# Tuning an antibody against an ECF sigma factor

The target was an RNA polymerase sigma-24 subunit of the ECF subfamily, from Actinomycetes: MDGQARLEEFADYAAARQSHLKRTAFLLCGDWHEAQDLTQTALLNLCKAWPRAKRADSIDAYAQKTLINAYLGGRRKRIREREVHAAVAVTATPFAREDQPDLRLALLAALAELPPRGRAVVVLRFWADFSIEATAAALECSTGNVKSHSSRALVRLRELLGDSLADFEYSREGGQR

The starting binder was an antibody Fv with heavy and light variable domains: VH: EVQLVESGGGLIQPGGSLRLSCVVSGFDFRYTVMSWIRQAPGKGLEWVSVIYIANPTKYADSVKGRFTISRDSSQNTLYLQMNSLRAEDTAVYYCARSNRVLDAWGQGTLVTVSS VL: DIQMTQSPSPLSASVGDRVTITCQASQDIDDELNWYQQKPGKAPKLLIHDADILEAGVPSRFSGSGSGTDFTFTISSLQPEDIATYYCQQDYTLPGTFGGGTKVEIK

The predicted pose of the binder on its target:
């Protein structure tokens, strides 16, 4: 493959999808600065793997997996900074839905209370819409492990949010148009 | 800079009531999980109560029905209302912030329940 | 409730010694275990979370390891300022439960 042509194809994909990847990164990190850094790391890794990514059944799924793997690989360093950045991120979040701003802020805070692997499972399953099997493949674990982490994470989210969790699921589905 | 400062401890008779306060600064208190943890003299740490992001609450069985956790986000203050106090409630009471883990603690306030 | 069992308790050691404290959970808690230091008359302080991640500003002589049910906290070279009681805590289920503590003293 011509190196110039490869770079142009990748650059076009990145321009089209960078915002969605950054939103996924923000749900994982809880901080826009860390989300930007994570997104750039994921895009660098995707660029390196571009010939393989083009051959995948879904380039978008490949990109999401690349982002999640970068997140889990780097989580040990990022946790120490979240107390300051989480407060800033909550107040500065530019999500499109205006009808439930307190629900969005509460959900972001709740995701930040999940352990990193459980958070990744929830984001892949419910934001990125991965199947249980696709999530297991992406996280290199069993489907039973995905079900276990998903179940524990949903119990934790109900404890953190109470009845508001059902309202968020409806609001998230409506807001994706 | 995160700070948590407890107050309201003191000497009280069995059956009495006290309200503890924890004034916080340096973080967005509105959407933060907060806990009360206590330590009886010479003993280990015991979780007492938690208030979650959307204000659901949970209590240790030993205090359920007697203690109430609440917060006033406009005052940056967490409260623990303690009613029907017993001798076994004698402890230093800490407030603590959860940022997934209990990463910030106050200095504690002593509650002594004695005849 | 998940029970957390610490050993030894108490522990005496000399300055410069390697100190090891163990914590055992009554069930598999993955890596969701934290370590706290409480110096006499002071509030607890988080040192390590998720079994082996040092909190910011914690000296590198402190380390943690383990997963599942068996966890280890290590001070590679004991210093006089490390005299404290050390607690493990699981946060696999809420509310998190604490171990009984290990008081570390200088011989």
């Amino acid at each position: 493959m011509d190196g110039q042509a490869r770079l142009e194809e990748f650059a076009d994909y990145a321009a089209a999808r960078q915002s969605h990847l950054k939103r996924t990164a923000f749900l994982l990190c809880g901080d826009w600065h860390e989300a930007q850094d994570l997104t750039q790391t994921a895009l660098l890794n995707l660029c390196k793997a571009w010939p393989r990514a083009k051959r995948a059944d879904s380039i978008d799924a490949y990109a999401q997996k690349t982002l999640i793997n970068a997140y889990l690989g780097g989580r040990r360093k990022r946790i120490r900074e979240r107390e300051v950045h989480a407060a800033v991120a909550v107040t500065a979040t530019p999500f499109a839905r205006e009808d439930q701003p307190d629900l969005r802020l509460a959900l972001l805070a709740a995701l930040a209370e999940l352990p990193p692997r459980g958070r990744a499972v929830v984001v892949l399953r419910f934001w990125a819409d991965f199947s249980i099997e696709a999530t297991a493949a992406a996280l290199e674990c069993s489907t039973g492990n995905v079900k276990s982490h998903s179940s524990r994470a949903l119990v934790r989210l109900r404890e953190l949010l109470g009845d508001s969790l059902a309202d968020f699921e409806y609001s998230r589905e409506g807001g994706q148009r | 800079e995160v700070q948590l400062v407890e107050s309201g401890g003191g000497l009280i008779q069995p059956g009495g009531s006290l309200r503890l306060s924890c004034v916080v600064s340096g973080f967005d208190f509105r959407y933060t999980v907060m806990s009360w943890i206590r330590q009886a003299p010479g003993k280990g740490l015991e979780w007492v109560s938690v208030i979650y992001i959307a204000n659901p609450t949970k209590y240790a069985d030993s205090v359920k029905g007697r203690f109430t956790i609440s917060r006033d986000s406009s005052q940056n203050t967490l409260y623990l209302q303690m009613n029907s106090l017993r001798a076994e409630d004698t402890a230093v009471y800490y407030c603590a912030r959860s940022n997934r883990v209990l990463d910030a603690w106050g200095q504690g306030t002593l509650v002594t329940v004695s005849s | 409730d998940i029970q957390m069992t610490q050993s030894p308790s108490p522990l005496s050691a000399s300055v410069g010694d390697r100190v090891t404290i163990t914590c055992q959970a009554s069930q598999d808690i993955d890596d969701e275990l934290n370590w706290y230091q409480q110096k006499p008359g002071k509030a607890p302080k988080l040192l390590i979370h998720d079994a082996d991640i040092l909190e910011a500003g914690v000296p590198s002589r402190f380390s943690g390891s383990g997963s599942g049910t068996d966890f280890t906290f290590t001070i590679s070279s004991l210093q006089p300022e490390d005299i404290a009681t050390y607690y493990c805590q699981q946060d696999y289920t809420l509310p998190g439960t604490f171990g009984g503590g290990t008081k570390v003293e200088i011989k």

The site was mostly helical. In the starting model, the heavy chain covered a nonpolar patch around target Ala106, Ala109, Ala110 and Leu160, and also reached target Glu113. The light chain faced a more basic surface that included target Arg75, Arg76, Arg152 and Arg156.

Residues are numbered sequentially along each chain, without an antibody numbering scheme. All structures and outcomes here were computed, and none was confirmed by experiment.

## 1. Heavy R100Y and light I53L

Heavy R100Y with light I53L was predicted to destabilize the complex, so the starting design remained the running best. Heavy Arg100 had rested against target Glu113, Leu114 and Pro116, and light Ile53 against target Arg76. The variant could not be placed reliably on the target, leaving no new contacts to explain the loss.

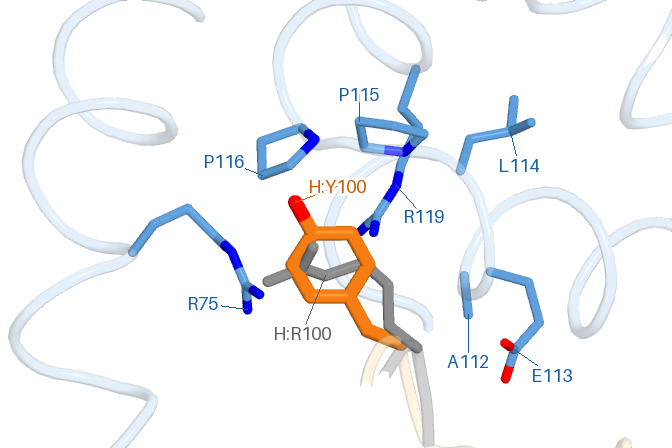
Heavy R100Y near target Glu113, Leu114 and Pro116, with the old side chain gray, the new one orange and target residues blue. Each close-up shows one of several predicted models, with close polar atoms joined by dashes; some don't hold up in repeat predictions, and the text doesn't count them.

## 2. Heavy V33D and light Y92E

With heavy V33D and light Y92E, the modelled interface deteriorated, and both were dropped. Heavy Val33 had touched target Glu113, while light Tyr92 had lain against target Arg152. An aspartate beside Glu113 could be repelled, and glutamate lacks tyrosine's broad ring, but the new binding geometry was too uncertain to check either idea.

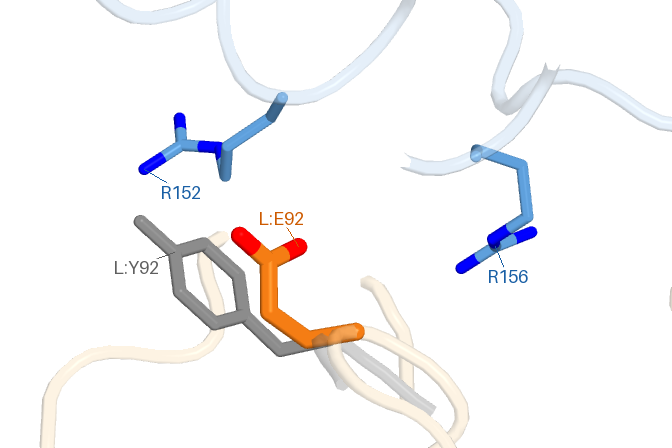
Light Y92E beside target Arg152 and Arg156.

## 3. Light D91T

Light D91T was predicted to be beneficial and entered the running best. Like the aspartate, the threonine hydrogen-bonded to target Arg156 through its backbone. The antibody shifted, the backbone of light Tyr92 gained a hydrogen bond to target Arg152, and heavy Arg100 rearranged against target Glu113. The benefit may therefore have been indirect.

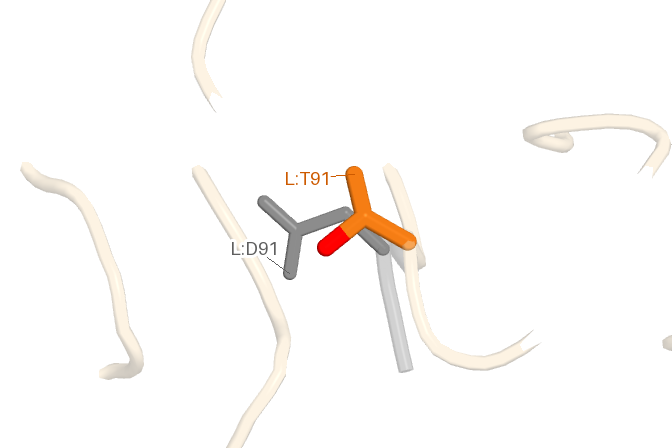
Light D91T, with no target residue close enough to be drawn.

## 4. Heavy R100Y

Carrying heavy R100Y as its only replacement, this variant was expected to be a much weaker binder and was discarded. Heavy Arg100 had hydrogen-bonded to the backbone of target Glu113 and contacted Leu114 and Pro115. In this setting, those interactions apparently outweighed repulsion from target Arg119 and Arg156, although the tyrosine variant gave no trustworthy structure for comparison.

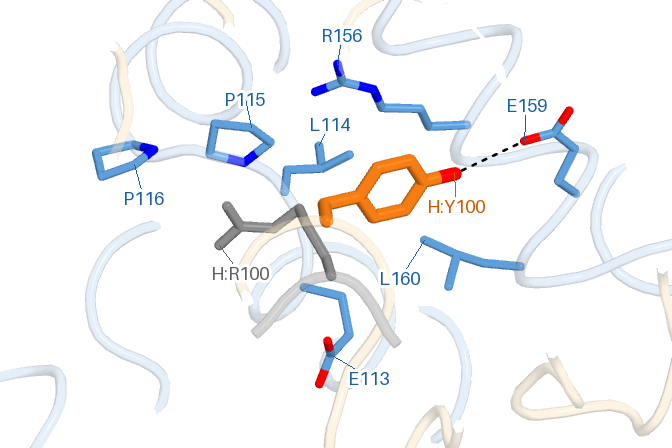
Heavy R100Y among target Glu113, Leu114, Pro115 and Arg156.

## 5. Heavy P56N and S98R

Together, heavy P56N and S98R were predicted to stabilize the complex, and both were carried forward. Heavy Pro56 had only grazed the target, whereas Asn56 hydrogen-bonded to the backbone of target Glu159. Heavy Arg98 exchanged serine's hydrogen bond to target Glu113 for a salt bridge and packing, despite lying near target Arg156. The antibody also shifted, and either replacement could have supplied the gain.

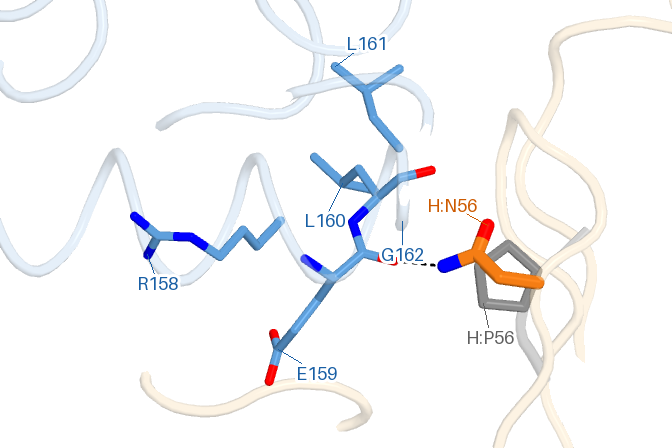
Heavy P56N beside the target stretch from Arg158 to Gly162.

## 6. Heavy D28L and Y52D

The pairing of heavy D28L and Y52D was predicted to be strongly deleterious and was not kept. Heavy Leu28 found a new contact with target Val90, but heavy Asp52 lost the tyrosine's packing against target Glu159 while retaining Leu160. As the antibody moved, heavy Ile53 lost its backbone hydrogen bond to target Leu160. Placing an acid near Glu159 may have contributed, though neither replacement was tested alone.

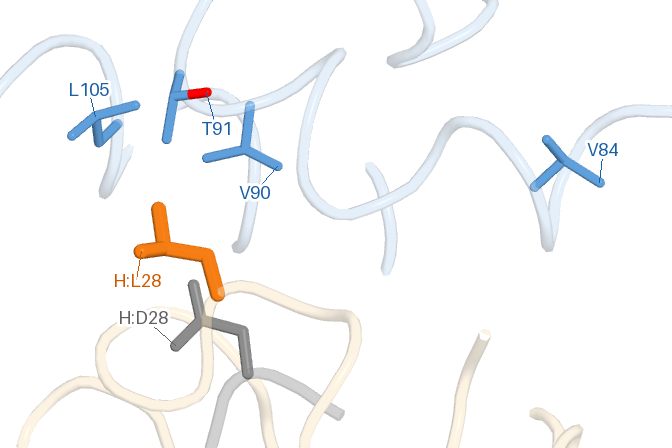
Heavy D28L with target Val84, Val90, Thr91 and Leu105.

## 7. Heavy Y52F

Heavy Y52F was predicted to be neutral, and the running best kept its tyrosine. Phenylalanine lay against target Glu159 and Leu160 just as tyrosine had. Since the two differ only by a hydroxyl group, the ring was probably the useful part of this side chain.

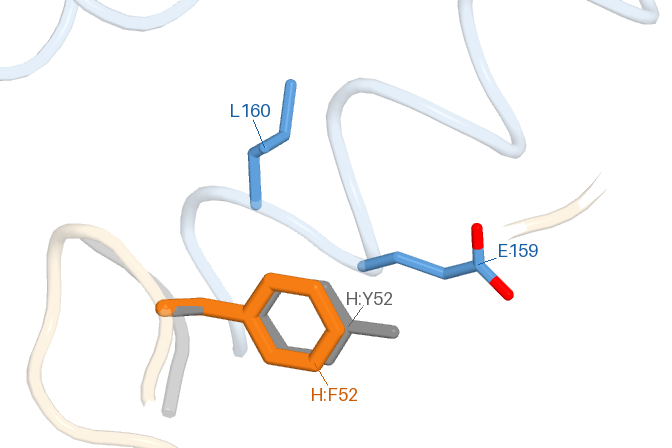
Heavy Y52F next to target Glu159 and Leu160.

## 8. Heavy I53L

Predicted binding was essentially unchanged by heavy I53L, which was not adopted. Leucine gave up contact with target Ala106 but still covered Ala109, Ala110, Leu160 and Leu161, and the backbone hydrogen bond with Leu160 survived. This nonpolar patch seemed to tolerate either branching pattern.

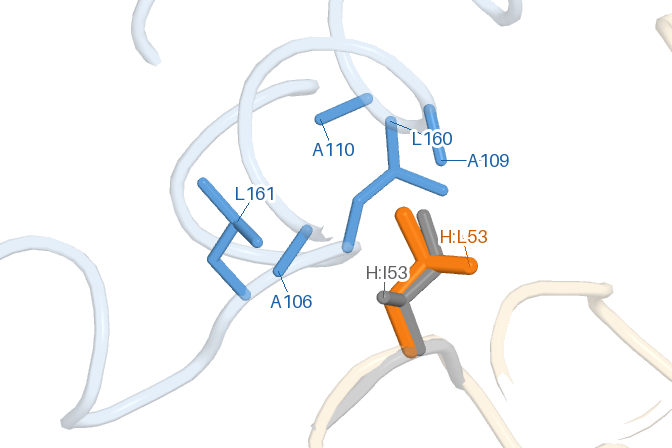
Heavy I53L amid target Ala106, Ala109, Ala110, Leu160 and Leu161.

## 9. Light A56P

Light A56P left the modelled interface about as favorable as before, so alanine stayed. Proline fitted more closely against target Ile79, which alanine had only brushed, and heavy Tyr31 gained a hydrogen bond to the backbone of target Asp102. The added contacts brought no evident advantage.

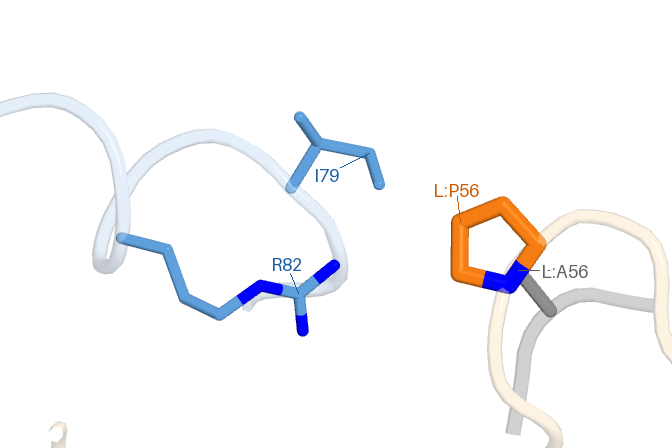
Light A56P near target Ile79 and Arg82.

## 10. Light D30L and E32D

Light D30L combined with E32D was predicted to destabilize the complex severely, and the pair was rejected. Light Asp30 had been marginally in touch with target His149, and Leu30 had no lasting partner. Light Glu32 had formed salt bridges with target Arg152 and Arg156, but Asp32 held only Arg152. Light Tyr92 also lost a hydrogen bond to that arginine. Aspartate's shorter reach is a plausible cause, though the leucine may share the blame.

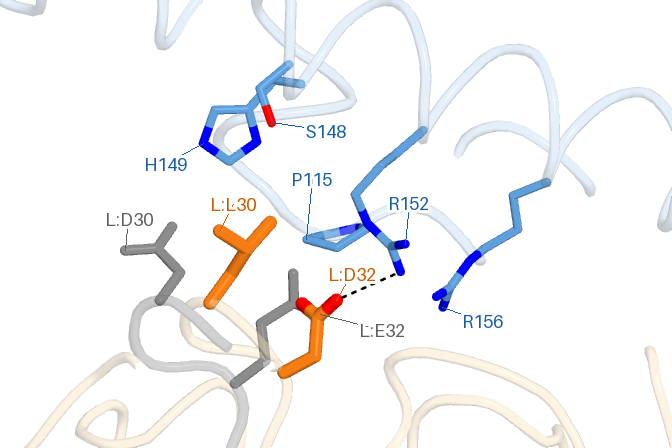
Light E32D and D30L with target Pro115, His149, Arg152 and Arg156.

## 11. Heavy G26K and R100Y

The variant with heavy G26K and R100Y was expected to be a stronger binder and became the running best. Heavy position 26 made no persistent target contact before or after. Heavy Tyr100 kept the backbone hydrogen bond to target Glu113, nestled against Ile79, Glu113, Leu114 and Pro115, and removed a positive charge near target Arg119.

The same tyrosine had fared badly in variants 1 and 4. Perhaps heavy Arg98, acquired since, had made a second arginine in the loop dispensable, but heavy Asn56 or Lys26 could also have made the difference.

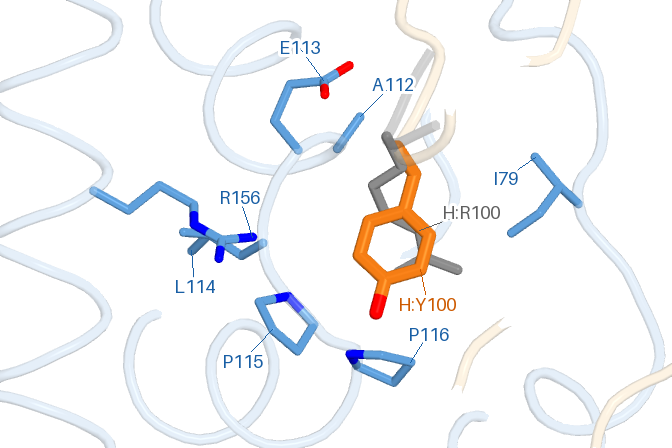
Heavy R100Y with target Ile79, Glu113, Leu114 and Pro115.

## 12. Heavy R30D and light I53A

Heavy R30D plus light I53A was predicted to be neutral, and neither was retained. Heavy position 30 had no stable target partner with either charge. Shortening light Ile53 to alanine removed most of its contact with target Arg76, suggesting that this packing mattered little, unless the two replacements offset each other.

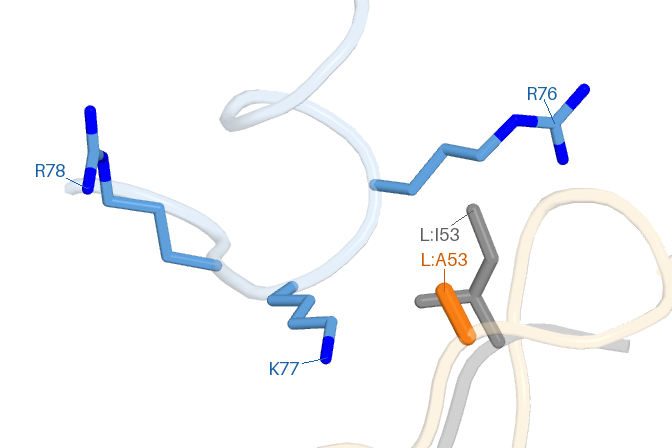
Light I53A beside target Arg76, Lys77 and Arg78.

## 13. Heavy Y52S and light L94A

After heavy Y52S and light L94A, the modelled interface deteriorated, and the running best stood. Heavy Ser52 still touched target Leu160 and hydrogen-bonded to its backbone, but no longer covered Glu159. Light Ala94 lost leucine's packing against target Arg156 and Leu160. The antibody shifted, and heavy Ile53 and Asn56 lost their hydrogen bonds to the target backbone. The smaller side chains probably left this region underfilled.

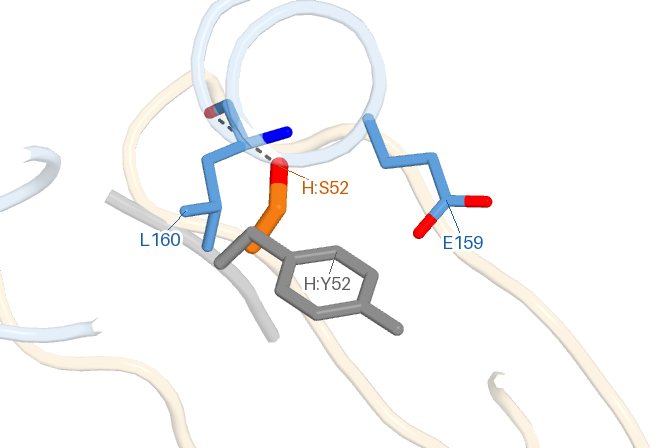
Heavy Y52S alongside target Glu159 and Leu160.

## 14. Light H49Q

Light H49Q, a framework replacement, was predicted to stabilize the complex and joined the running best. Glutamine settled against target Ile79, which histidine had scarcely reached. With an accompanying shift, light Asp50 gained a salt bridge to target Arg75, light Asp52 a backbone hydrogen bond to target Arg76, and heavy Val33 contact with target Glu113. The more flexible side chain may have let the neighboring loop sit better.

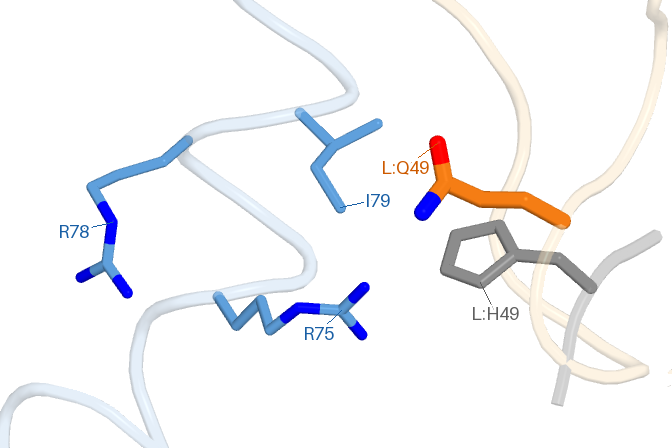
Light H49Q near target Arg75, Arg78 and Ile79.

## 15. Light L94R

Light L94R was expected to give a far weaker binder and was set aside. Leucine had packed against target Arg156 and Leu160. Arginine instead formed a salt bridge with target Glu113, bringing its positive charge close to Arg156. Lost packing and repulsion likely cost more than the new ion pair returned.

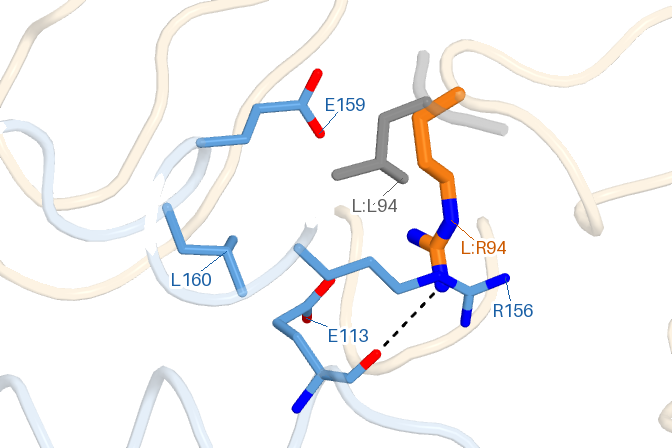
Light L94R among target Glu113, Arg156, Glu159 and Leu160.

## 16. Heavy N56D

Heavy N56D was predicted to be deleterious, so asparagine remained. The hydrogen bond to the backbone of target Glu159 disappeared, leaving only glancing contact with Glu159 and Gly162. Aspartate has nearly the same shape as asparagine but cannot donate a hydrogen bond to a backbone carbonyl, and its charge may be unwelcome beside a glutamate.

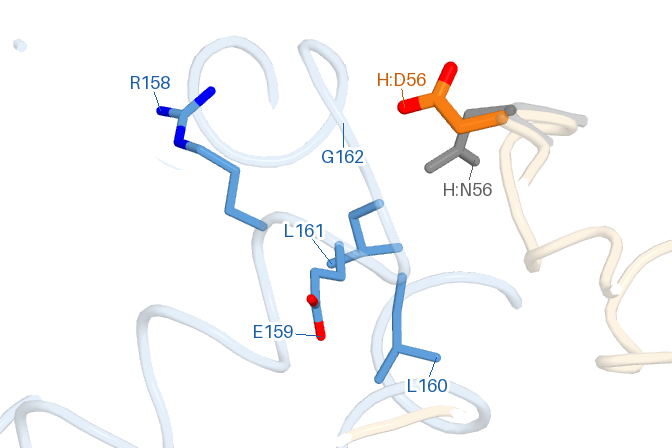
Heavy N56D with target residues Arg158 through Gly162.

## 17. Heavy N56E and light L94F

With heavy N56E and light L94F, the modelled interface deteriorated sharply, and neither was kept. Heavy Glu56, like the aspartate, lacked the hydrogen bond to the backbone of target Glu159. Light Phe94 lost leucine's contacts with target Arg156 and Leu160 and merely skimmed Glu159. The larger loss than with N56D hints that the rigid ring fitted poorly, but the two effects were not separated.

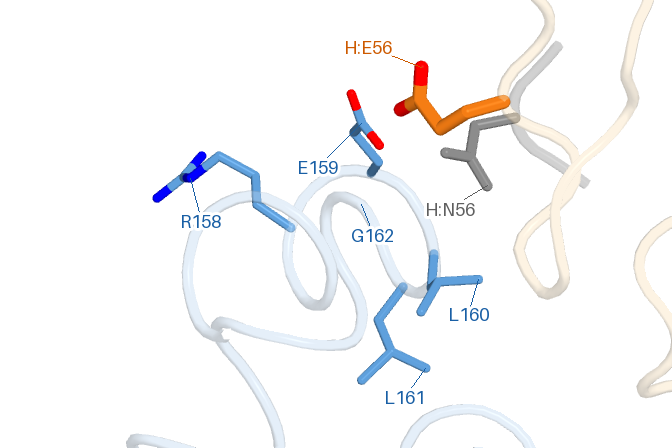
Heavy N56E near target Glu159, Leu160 and Gly162.

## The resulting design

The overall best was variant 14, which carried heavy G26K, P56N, S98R and R100Y with light H49Q and D91T. It was expected to be a much stronger binder than the starting design, and its interface was modelled with confidence.

Its sequence was: VH: EVQLVESGGGLIQPGGSLRLSCVVSKFDFRYTVMSWIRQAPGKGLEWVSVIYIANNTKYADSVKGRFTISRDSSQNTLYLQMNSLRAEDTAVYYCARRNYVLDAWGQGTLVTVSS VL: DIQMTQSPSPLSASVGDRVTITCQASQDIDDELNWYQQKPGKAPKLLIQDADILEAGVPSRFSGSGSGTDFTFTISSLQPEDIATYYCQQTYTLPGTFGGGTKVEIK

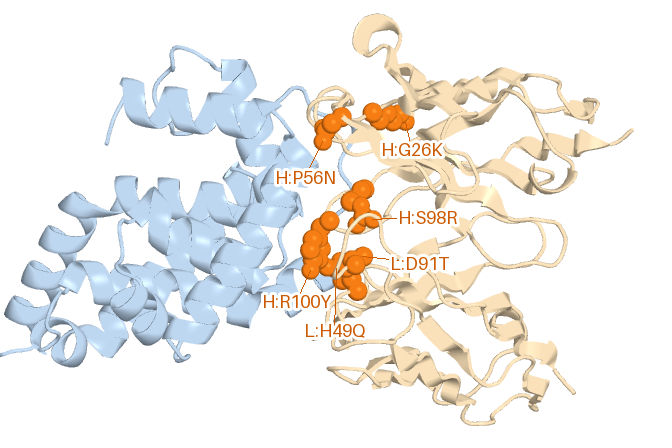
The whole final complex, with the target pale blue, the binder pale orange and side chains that differ from the start as orange spheres.

## What this target wants from a binder

Around target Leu160, the predictions favored well-fitted nonpolar side chains: an aromatic ring at heavy 52, isoleucine or leucine at heavy 53, and leucine at light 94. Backbone hydrogen bonds from heavy Ile53 and Ala54 accompanied that packing, and heavy Tyr31 extended it to target Asp102, Leu105 and Ala106. At heavy 56, they favored asparagine, a neutral donor for the backbone of target Glu159.

Near target Glu113, the preferred combination was heavy Arg98 with Tyr100, although the tyrosine succeeded only with heavy Lys26, Asn56 and Arg98 present. The target's arginines were met by light Glu32 and Tyr92 at Arg152 and Arg156, and by light Asp50 and Asp52 at Arg75 and Arg76. Even so, neutral threonine was favored over aspartate at light 91. Glutamine was preferred at light 49, against target Ile79.

The predictions argued against acids at heavy 56 and arginine at light 94. With less certainty, because the replacements came in pairs, they also disfavored small residues at heavy 52, alanine or phenylalanine at light 94, a shorter acid at light 32, and acids at heavy 33 or light 92.